User: The target is a response regulator receiver domain-containing protein from Salinimicrobium.

Target sequence: MNTDVVIIDDDAVVLFLHKILVEKSPLSSALFCFDNGNDAYSYLCNRTTNEPLLVLLDINMPGMSGWDLLDKISQEQCDNNVWVVMVTSSINSSDKERAAKYSRVIEYLEKPLSKEACETLHSRVQHLLHS

Starting minibinder: MSRRRRRRRRRRILRRLLEALRYIHDEFSDEYSEEEIEEIIAEAIRFAREEGVDAEELIERYRRMLRR

Modelled complex:
Amino acid sequence: MNTDVVIIDDDAVVLFLHKILVEKSPLSSALFCFDNGNDAYSYLCNRTTNEPLLVLLDINMPGMSGWDLLDKISQEQCDNNVWVVMVTSSINSSDKERAAKYSRVIEYLEKPLSKEACETLHSRVQHLLHS
Amino acid sequence: MSRRRRRRRRRRILRRLLEALRYIHDEFSDEYSEEEIEEIIAEAIRFAREEGVDAEELIERYRRMLRR
Repeated sequence: MNTDVVIIDDDAVVLFLHKILVEKSPLSSALFCFDNGNDAYSYLCNRTTNEPLLVLLDINMPGMSGWDLLDKISQEQCDNNVWVVMVTSSINSSDKERAAKYSRVIEYLEKPLSKEACETLHSRVQHLLHS
Repeated sequence: MSRRRRRRRRRRILRRLLEALRYIHDEFSDEYSEEEIEEIIAEAIRFAREEGVDAEELIERYRRMLRR
């Protein structure tokens, strides 16, 4: 199964790091990176394919925050194959509980992504696509 | 932005980039081919140039890091 991956993070070094990690994993067939929520949202709105999409979404971004973007994704009548992983520089229970309220959110992780996390996400997405 | 502030920013990015490369190496060291290592280095060089970081210094420090 082929899955598109979108990485959204205002930190250029994090984008570089996560791009490499996702590219070296089985997680994605096509990868897109955005350093702000507005450009990411424009991509999502103009998407014309039905390929499954996994969004790796940084919580703390200036301007449109990860939460703002997640709300927009959740309110749209997007196809059912869009899944979100919330990514943060530090884990906290309040944010974890908030993320859990969004049905599209499948995971809440601390940066940086690990090899194991990418493998687990791949398995999770494959399961969701076959269910 | 002053010249000194830009230099401090570039040094911080260089340090963080080297830390990221170390992390990548630690996560995938037993799976890297020589070709894959070269691809990662090439991407790091492109990133460094886009950010105004000295690519020659990056390469030198990265190679020194790998000899440990």

All structures and outcomes here are computed predictions, with no measured affinity behind them.

What does R10A/I40V do to the binder?

Model: The predicted effect is positive, and this candidate becomes the working design. Position 10 makes no lasting contact with the target before or after. In the binder's second helix, Ile40 rests against target Ile20, whereas the smaller Val40 only grazes target Phe16, Ile20 and Lys24. These contacts do not explain the gain, and neither mutation can be credited alone.

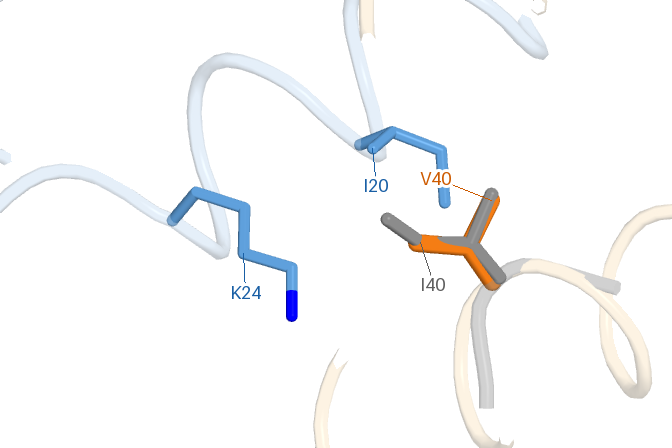
I40V near target Ile20 and Lys24, with the old side chain in gray, the new one in orange and target residues in blue. Throughout, dashed lines are the polar contacts of just the one model drawn; the text goes by what most predictions agree on, which may be fewer bonds.

User: What about F28E/E36D/E43I?

Model: The predicted effect is strongly negative, with no reliable placement for the binder. In the working design, Phe28 lies against target Leu21, Lys24 and Lys115, Glu36 touches target Lys24, and Glu43 meets target Ile20 near the like-charged target Glu23. Trading the Phe28 ring for a charge may remove useful nonpolar cover, though the other mutations could contribute.

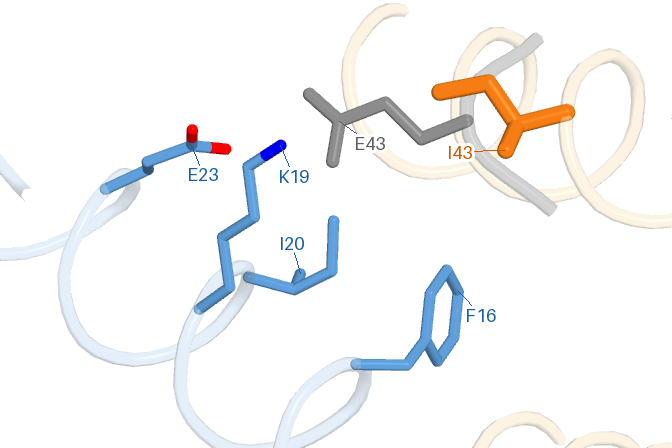
E43I overlaid on the earlier pose, with target Phe16, Lys19, Ile20 and Glu23.

User: How does V40F/A44V fare?

Model: Its predicted effect is strongly negative. Phe40 settles against target Ile20 and Lys24, Val44 keeps Ala44's contact with target Phe16, and binder Tyr32 reaches target Lys115. However, binder Leu17 and Leu21 lose target Phe16, and binder Tyr23 loses target Leu17. The combined bulk on the second helix may push the first out of position.

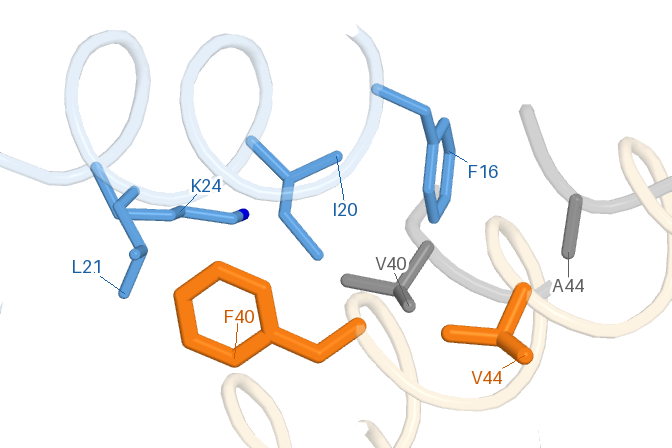
V40F/A44V beside target Phe16, Ile20, Leu21 and Lys24.

User: And E27N/F47E?

Model: The binder's position becomes uncertain, a large negative predicted effect. Glu27 in the first helix touches target Ser114 and Lys115 and hydrogen-bonds to the latter's backbone, while Phe47 covers target Ala12, Val13 and Phe16. Asparagine may be too short for that bond, and glutamate is a poor chemical match for that nonpolar patch.

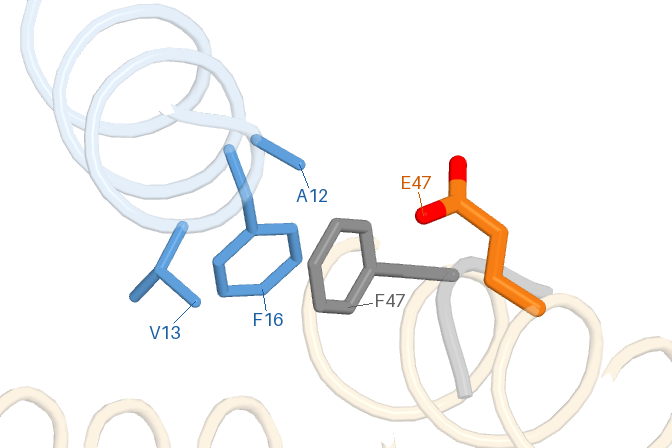
F47E superimposed on the earlier pose, near target Ala12, Val13 and Phe16.

User: What happens with V40D/A44F?

Model: The predicted effect is large and negative. Both new side chains touch target Phe16, and binder Glu39 loses its salt bridge to target Lys24. Asp40 brings a charge against an aromatic ring, while Phe44 needs far more room than alanine. Either could disturb the fit.

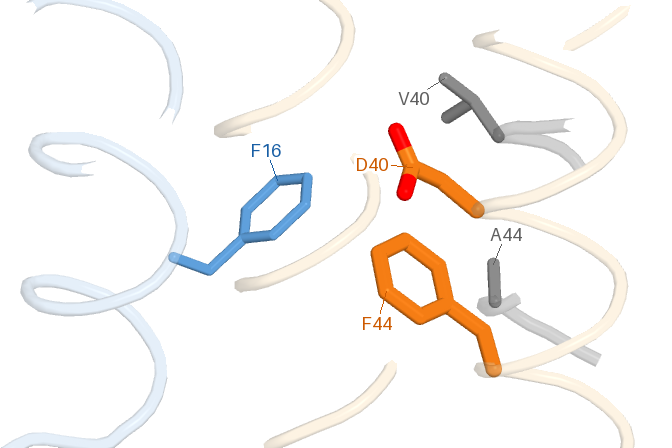
V40D/A44F at target Phe16, with the old binder overlaid on the new pose.

User: Does R5E/E43D change anything?

Model: The predicted effect is neutral, so the working design stays. Position 5 remains out of regular contact with the target. Asp43, like Glu43, touches target Ile20 and sits near target Glu23, so the shorter acid appears to do much the same job.

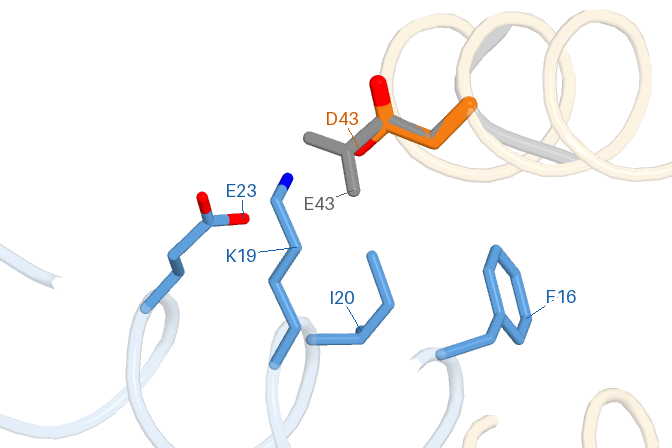
E43D among target Phe16, Lys19, Ile20 and Glu23.

User: What comes of L21F/A44I?

Model: A strongly negative predicted effect. Ile44 still meets target Phe16, but binder Phe21 loses the contact leucine makes with that ring. Binder Leu17, Ala20 and Ile24 also lose contacts with target Phe16, Leu17 and Ile20, respectively. New contacts form toward the edges, at target Val13, Ser114 and Lys115, but apparently cannot make up for the loosened nonpolar center.

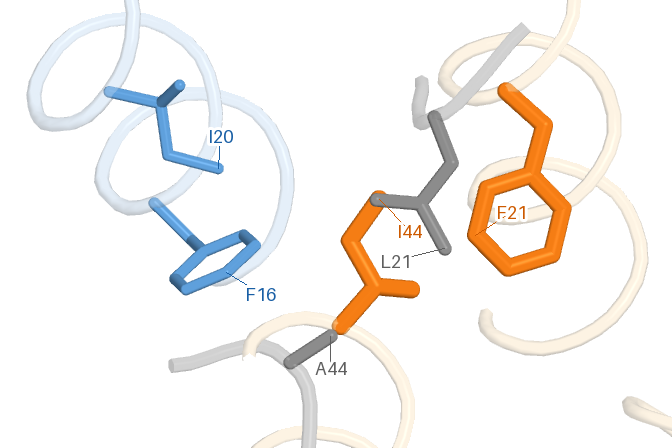
L21F/A44I with target Phe16 and Ile20.

User: How about E27Q/A44I/F47V?

Model: Here the predicted effect is positive, and the candidate becomes the working design. Gln27 keeps the hydrogen bond to target Lys115's backbone and adds contact with target Leu21, which may suit an uncharged side chain. Ile44 and Val47 both touch target Phe16, though Val47 gives up target Ala12 and Val13.

Binder Leu17 now reaches target Val13, and binder Ile24 reaches target Leu21. Binder Glu43 shifts from target Ile20 to Phe16, and salt bridges from binder Glu31 and Glu39 disappear. Better nonpolar packing may outweigh those losses, but no single mutation can claim the gain. Since Ile44 is accommodated here, Phe21 looks the likelier problem in L21F/A44I.

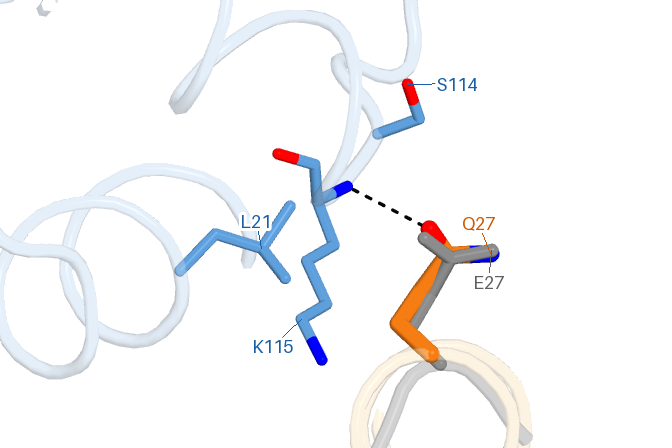
E27Q next to target Leu21, Ser114 and Lys115.

User: What does D30E/E34P do?

Model: Its predicted effect is neutral, and it is not carried forward. In the binder's loop, Glu30 forms a salt bridge to target Lys24 that Asp30 lacks, while position 34 stays off the interface. An exposed salt bridge may add little because water competes for both charges.

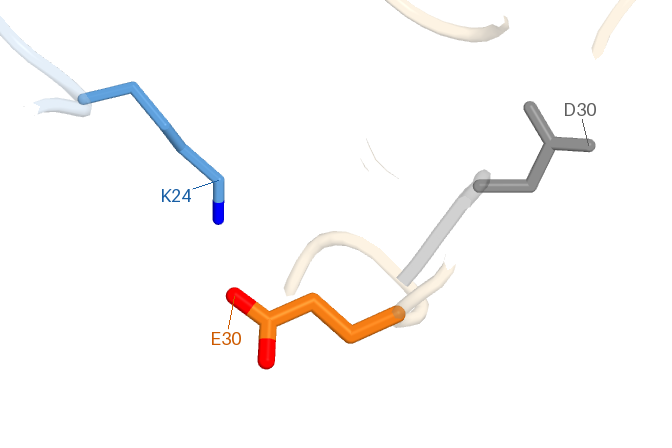
D30E and target Lys24, with the old binder superimposed on the new pose.

User: And R16I/Q27N?

Model: The predicted effect is strongly negative, leaving no dependable model of the complex. Binder Arg16 forms a salt bridge with target Asp11 and leans on target Val13, and isoleucine cannot supply that charge. Asn27 shortens the side chain that bonds to target Lys115's backbone. Polar anchors at both ends of the site are probably weakened together.

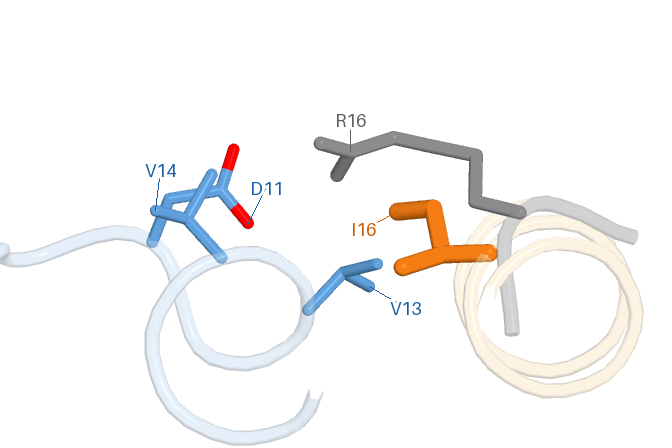
R16I overlaid on the earlier pose, beside target Asp11, Val13 and Val14.

User: Where does S29P/D30E/R64E land?

Model: It has a large negative predicted effect, and the binder sits differently on the target. None of the original residues makes a persistent contact, and afterward only Glu30 brushes target Lys24. Since D30E is tolerated in another candidate, suspicion falls on Pro29 constraining the loop or the charge reversal in the third helix, though the contacts cannot settle this.

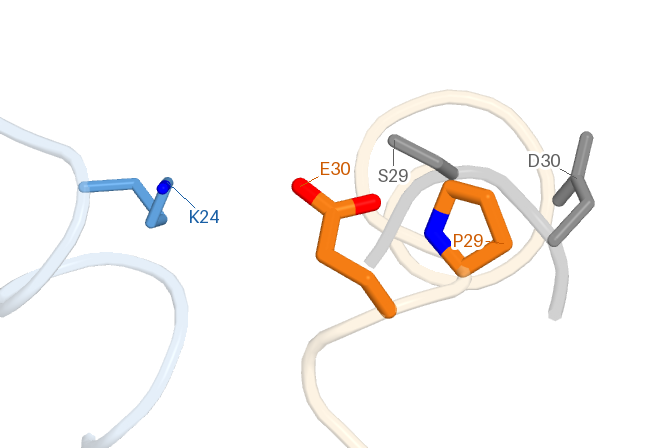
S29P/D30E near target Lys24, with the old binder overlaid on the new pose.

User: What about F28L/I44A?

Model: The predicted effect is neutral, leaving the working design in place. Leu28 retains target Leu21 and Lys24 but lets go of Lys115, and Ala44 still touches target Phe16. Binder Ala20 and Ile24 also reach that ring, while binder Tyr23 replaces Ile24 against target Leu21. Smaller nonpolar side chains seem acceptable here, perhaps because their neighbors adjust.

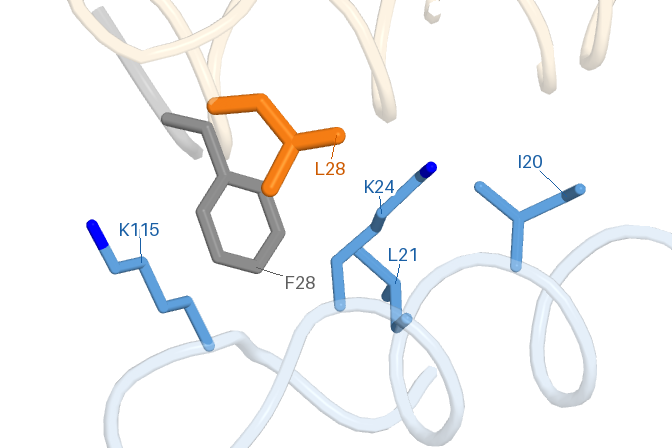
F28L alongside target Ile20, Leu21, Lys24 and Lys115.

User: How does R15I/S29P/R49K turn out?

Model: Strongly negative in its predicted effect, with no trustworthy binding position. None of the replaced residues holds a regular contact with the target, so lost contacts offer no explanation. Both candidates containing Pro29 fare poorly, which hints that the loop needs a conformation proline disfavors, but that mutation never appears alone.

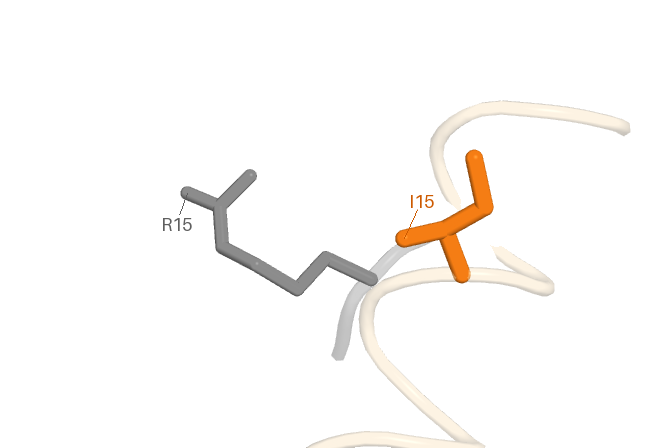
R15I, with no target residue close enough to be drawn.

User: And L21V/Y23R/R46S?

Model: The predicted effect is strongly negative, and the binder's placement is unresolved. Binder Tyr23 nestles against target Leu17, Pro112 and Leu113 and hydrogen-bonds to Leu113's backbone, a largely nonpolar setting that probably suits arginine poorly. Val21 may also fall short of target Phe16. Removing Arg46's charge from near target Lys19 could ease repulsion, but does not rescue the combination.

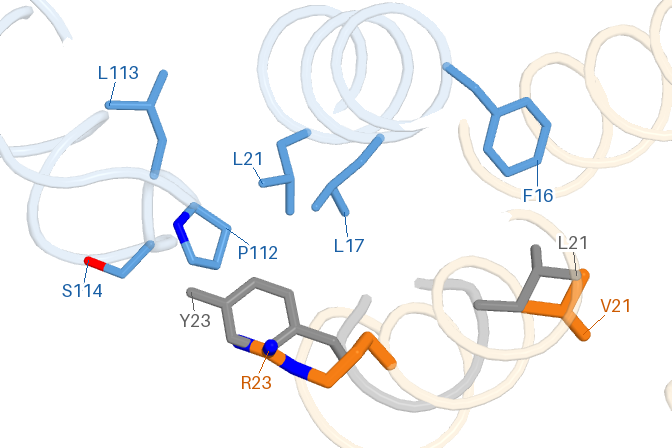
L21V/Y23R superimposed on the earlier pose, with target Phe16, Leu17, Leu21, Pro112, Leu113 and Ser114.

User: What is the outcome of E34P/I41L/I44A?

Model: A neutral predicted effect, so these mutations are not kept. Positions 34 and 41 remain off the interface, and Ala44 maintains contact with target Phe16. Binder Ala20 and Ile24 again join it there, Ile24 loses target Leu21, and binder Glu31 regains its salt bridge to target Lys115. This further suggests that isoleucine is not essential at position 44.

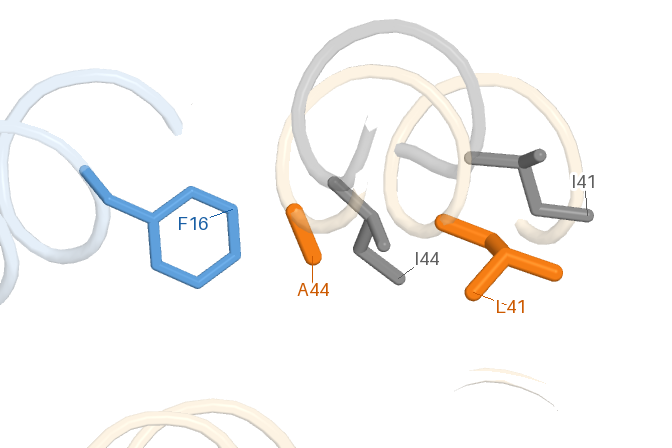
I41L/I44A with target Phe16.

User: What follows from R16N/E31A/E51R?

Model: No convincing complex emerges, and the predicted effect is strongly negative. Binder Glu31 only skims target Lys24, and Glu51 touches target Ala12. Asn16 lacks arginine's reach and its charge for pairing with target Asp11. Both replacements of Arg16 accompany large losses, which points to its importance without isolating it.

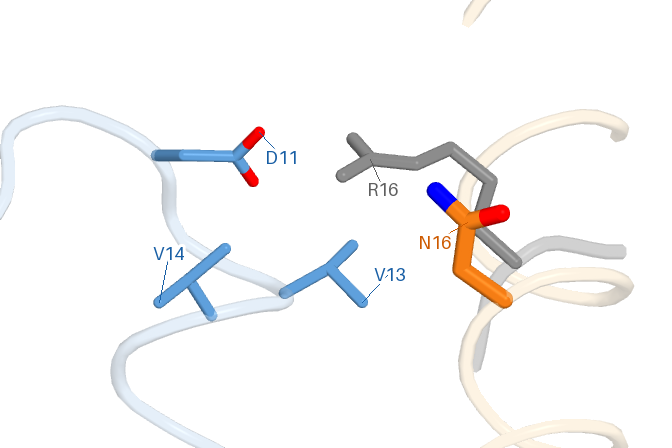
R16N overlaid on the earlier pose, near target Asp11, Val13 and Val14.

User: How does Y32L/R46E compare?

Model: Its predicted effect is neutral, and the working design stands. Leu32 in the loop touches target Lys24 just as tyrosine does. Glu46 removes the positive charge near target Lys19 but forms no lasting contact of its own. Nearby nonpolar contacts reshuffle, and relieving that apparent repulsion brings no visible benefit.

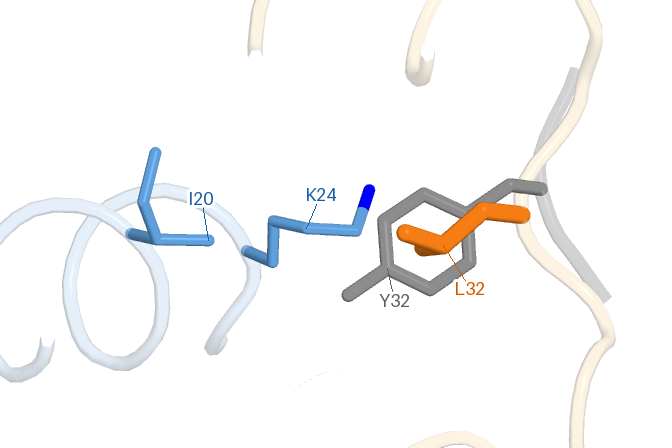
Y32L beside target Ile20 and Lys24.

User: What about L17I/I24L/Y32E?

Model: The predicted effect is large and negative. Binder Ile17 loses target Phe16 and only grazes Val13, while Glu32 loses target Lys24 despite their opposite charges. Binder Leu24 preserves the contacts with target Leu17, Ile20 and Leu21. The lost contacts suggest that side-chain shape at 17 or nonpolar surface at 32 matters, though a subtler cost at 24 remains possible.

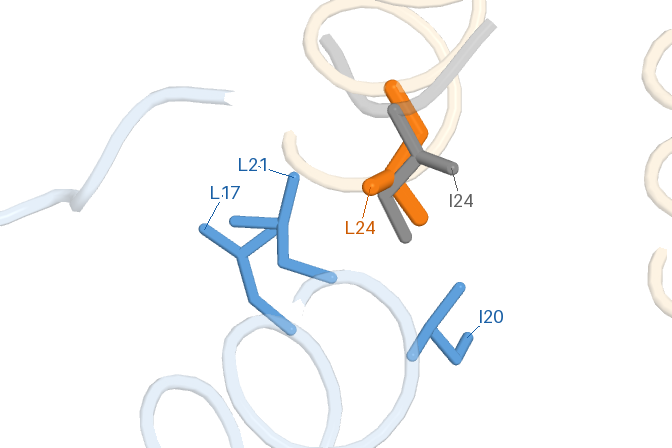
I24L against target Leu17, Ile20 and Leu21.

User: And E43D/R46E?

Model: The predicted effect is neutral, so neither mutation is adopted. Asp43 keeps Glu43's contact with target Phe16 and its salt bridge to Lys19, but sits near the like-charged target Glu23. Glu46 again makes no persistent contact. Either acid appears to serve at position 43.

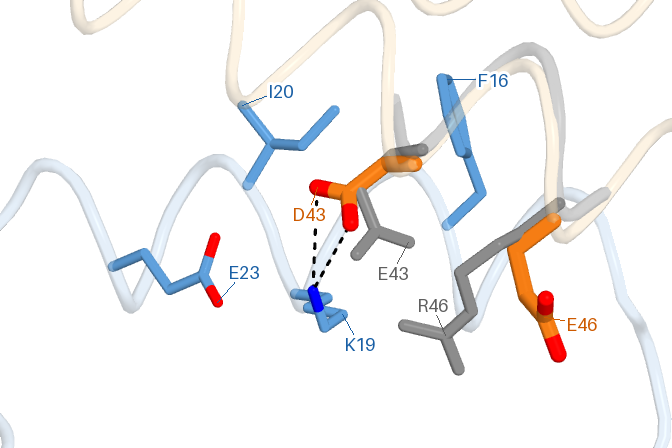
E43D/R46E near target Phe16, Lys19, Ile20 and Glu23.

User: Which design is best overall, and what does this target want from a binder?

Model: The best carries R10A/E27Q/I40V/A44I/F47V. It is predicted to improve on the start, and its interface is modelled with confidence.

Final sequence: MSRRRRRRRARRILRRLLEALRYIHDQFSDEYSEEEIEEVIAEIIRVAREEGVDAEELIERYRRMLRR

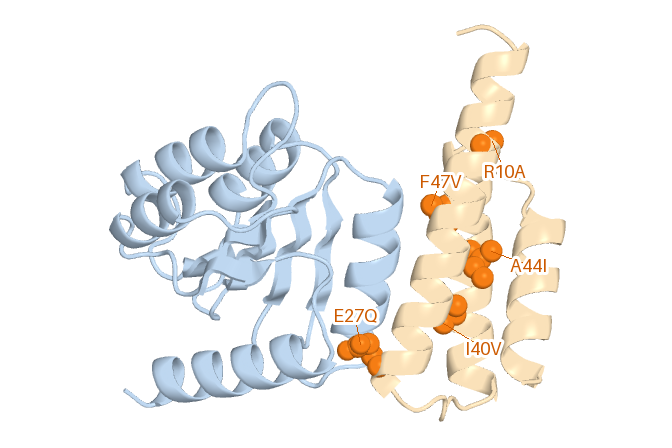
The final complex, with the target in pale blue, the binder in pale orange and side chains that differ from the start as orange spheres.

The predictions favor close nonpolar coverage of target Val13, Phe16, Leu17, Ile20 and Leu21. The binder's first helix supplies this through Leu17, Ala20, Leu21 and Ile24, with phenylalanine or leucine at 28. Its second helix does well with modest side chains: valine at 40 and 47, and alanine or isoleucine at 44.

Around that center, the predictions favor binder Arg16 paired with target Asp11, Tyr23 bonded to target Leu113's backbone, and a side chain at 27 long enough to reach target Lys115's backbone, as glutamine and glutamate are. Either acid at binder position 43 can pair with target Lys19, and tyrosine or leucine at 32 can rest against target Lys24.

Because every candidate combines mutations, the cautions are inferences. The predictions disfavor combinations that put phenylalanine at binder positions 21, 40 or 44, acids at 28, 32, 40 or 47, asparagine at 27 or proline at 29, as well as those replacing Arg16, Leu17, Leu21 or Tyr23. Extra salt bridges at the rim show little predicted benefit, so preserving the central fit comes first.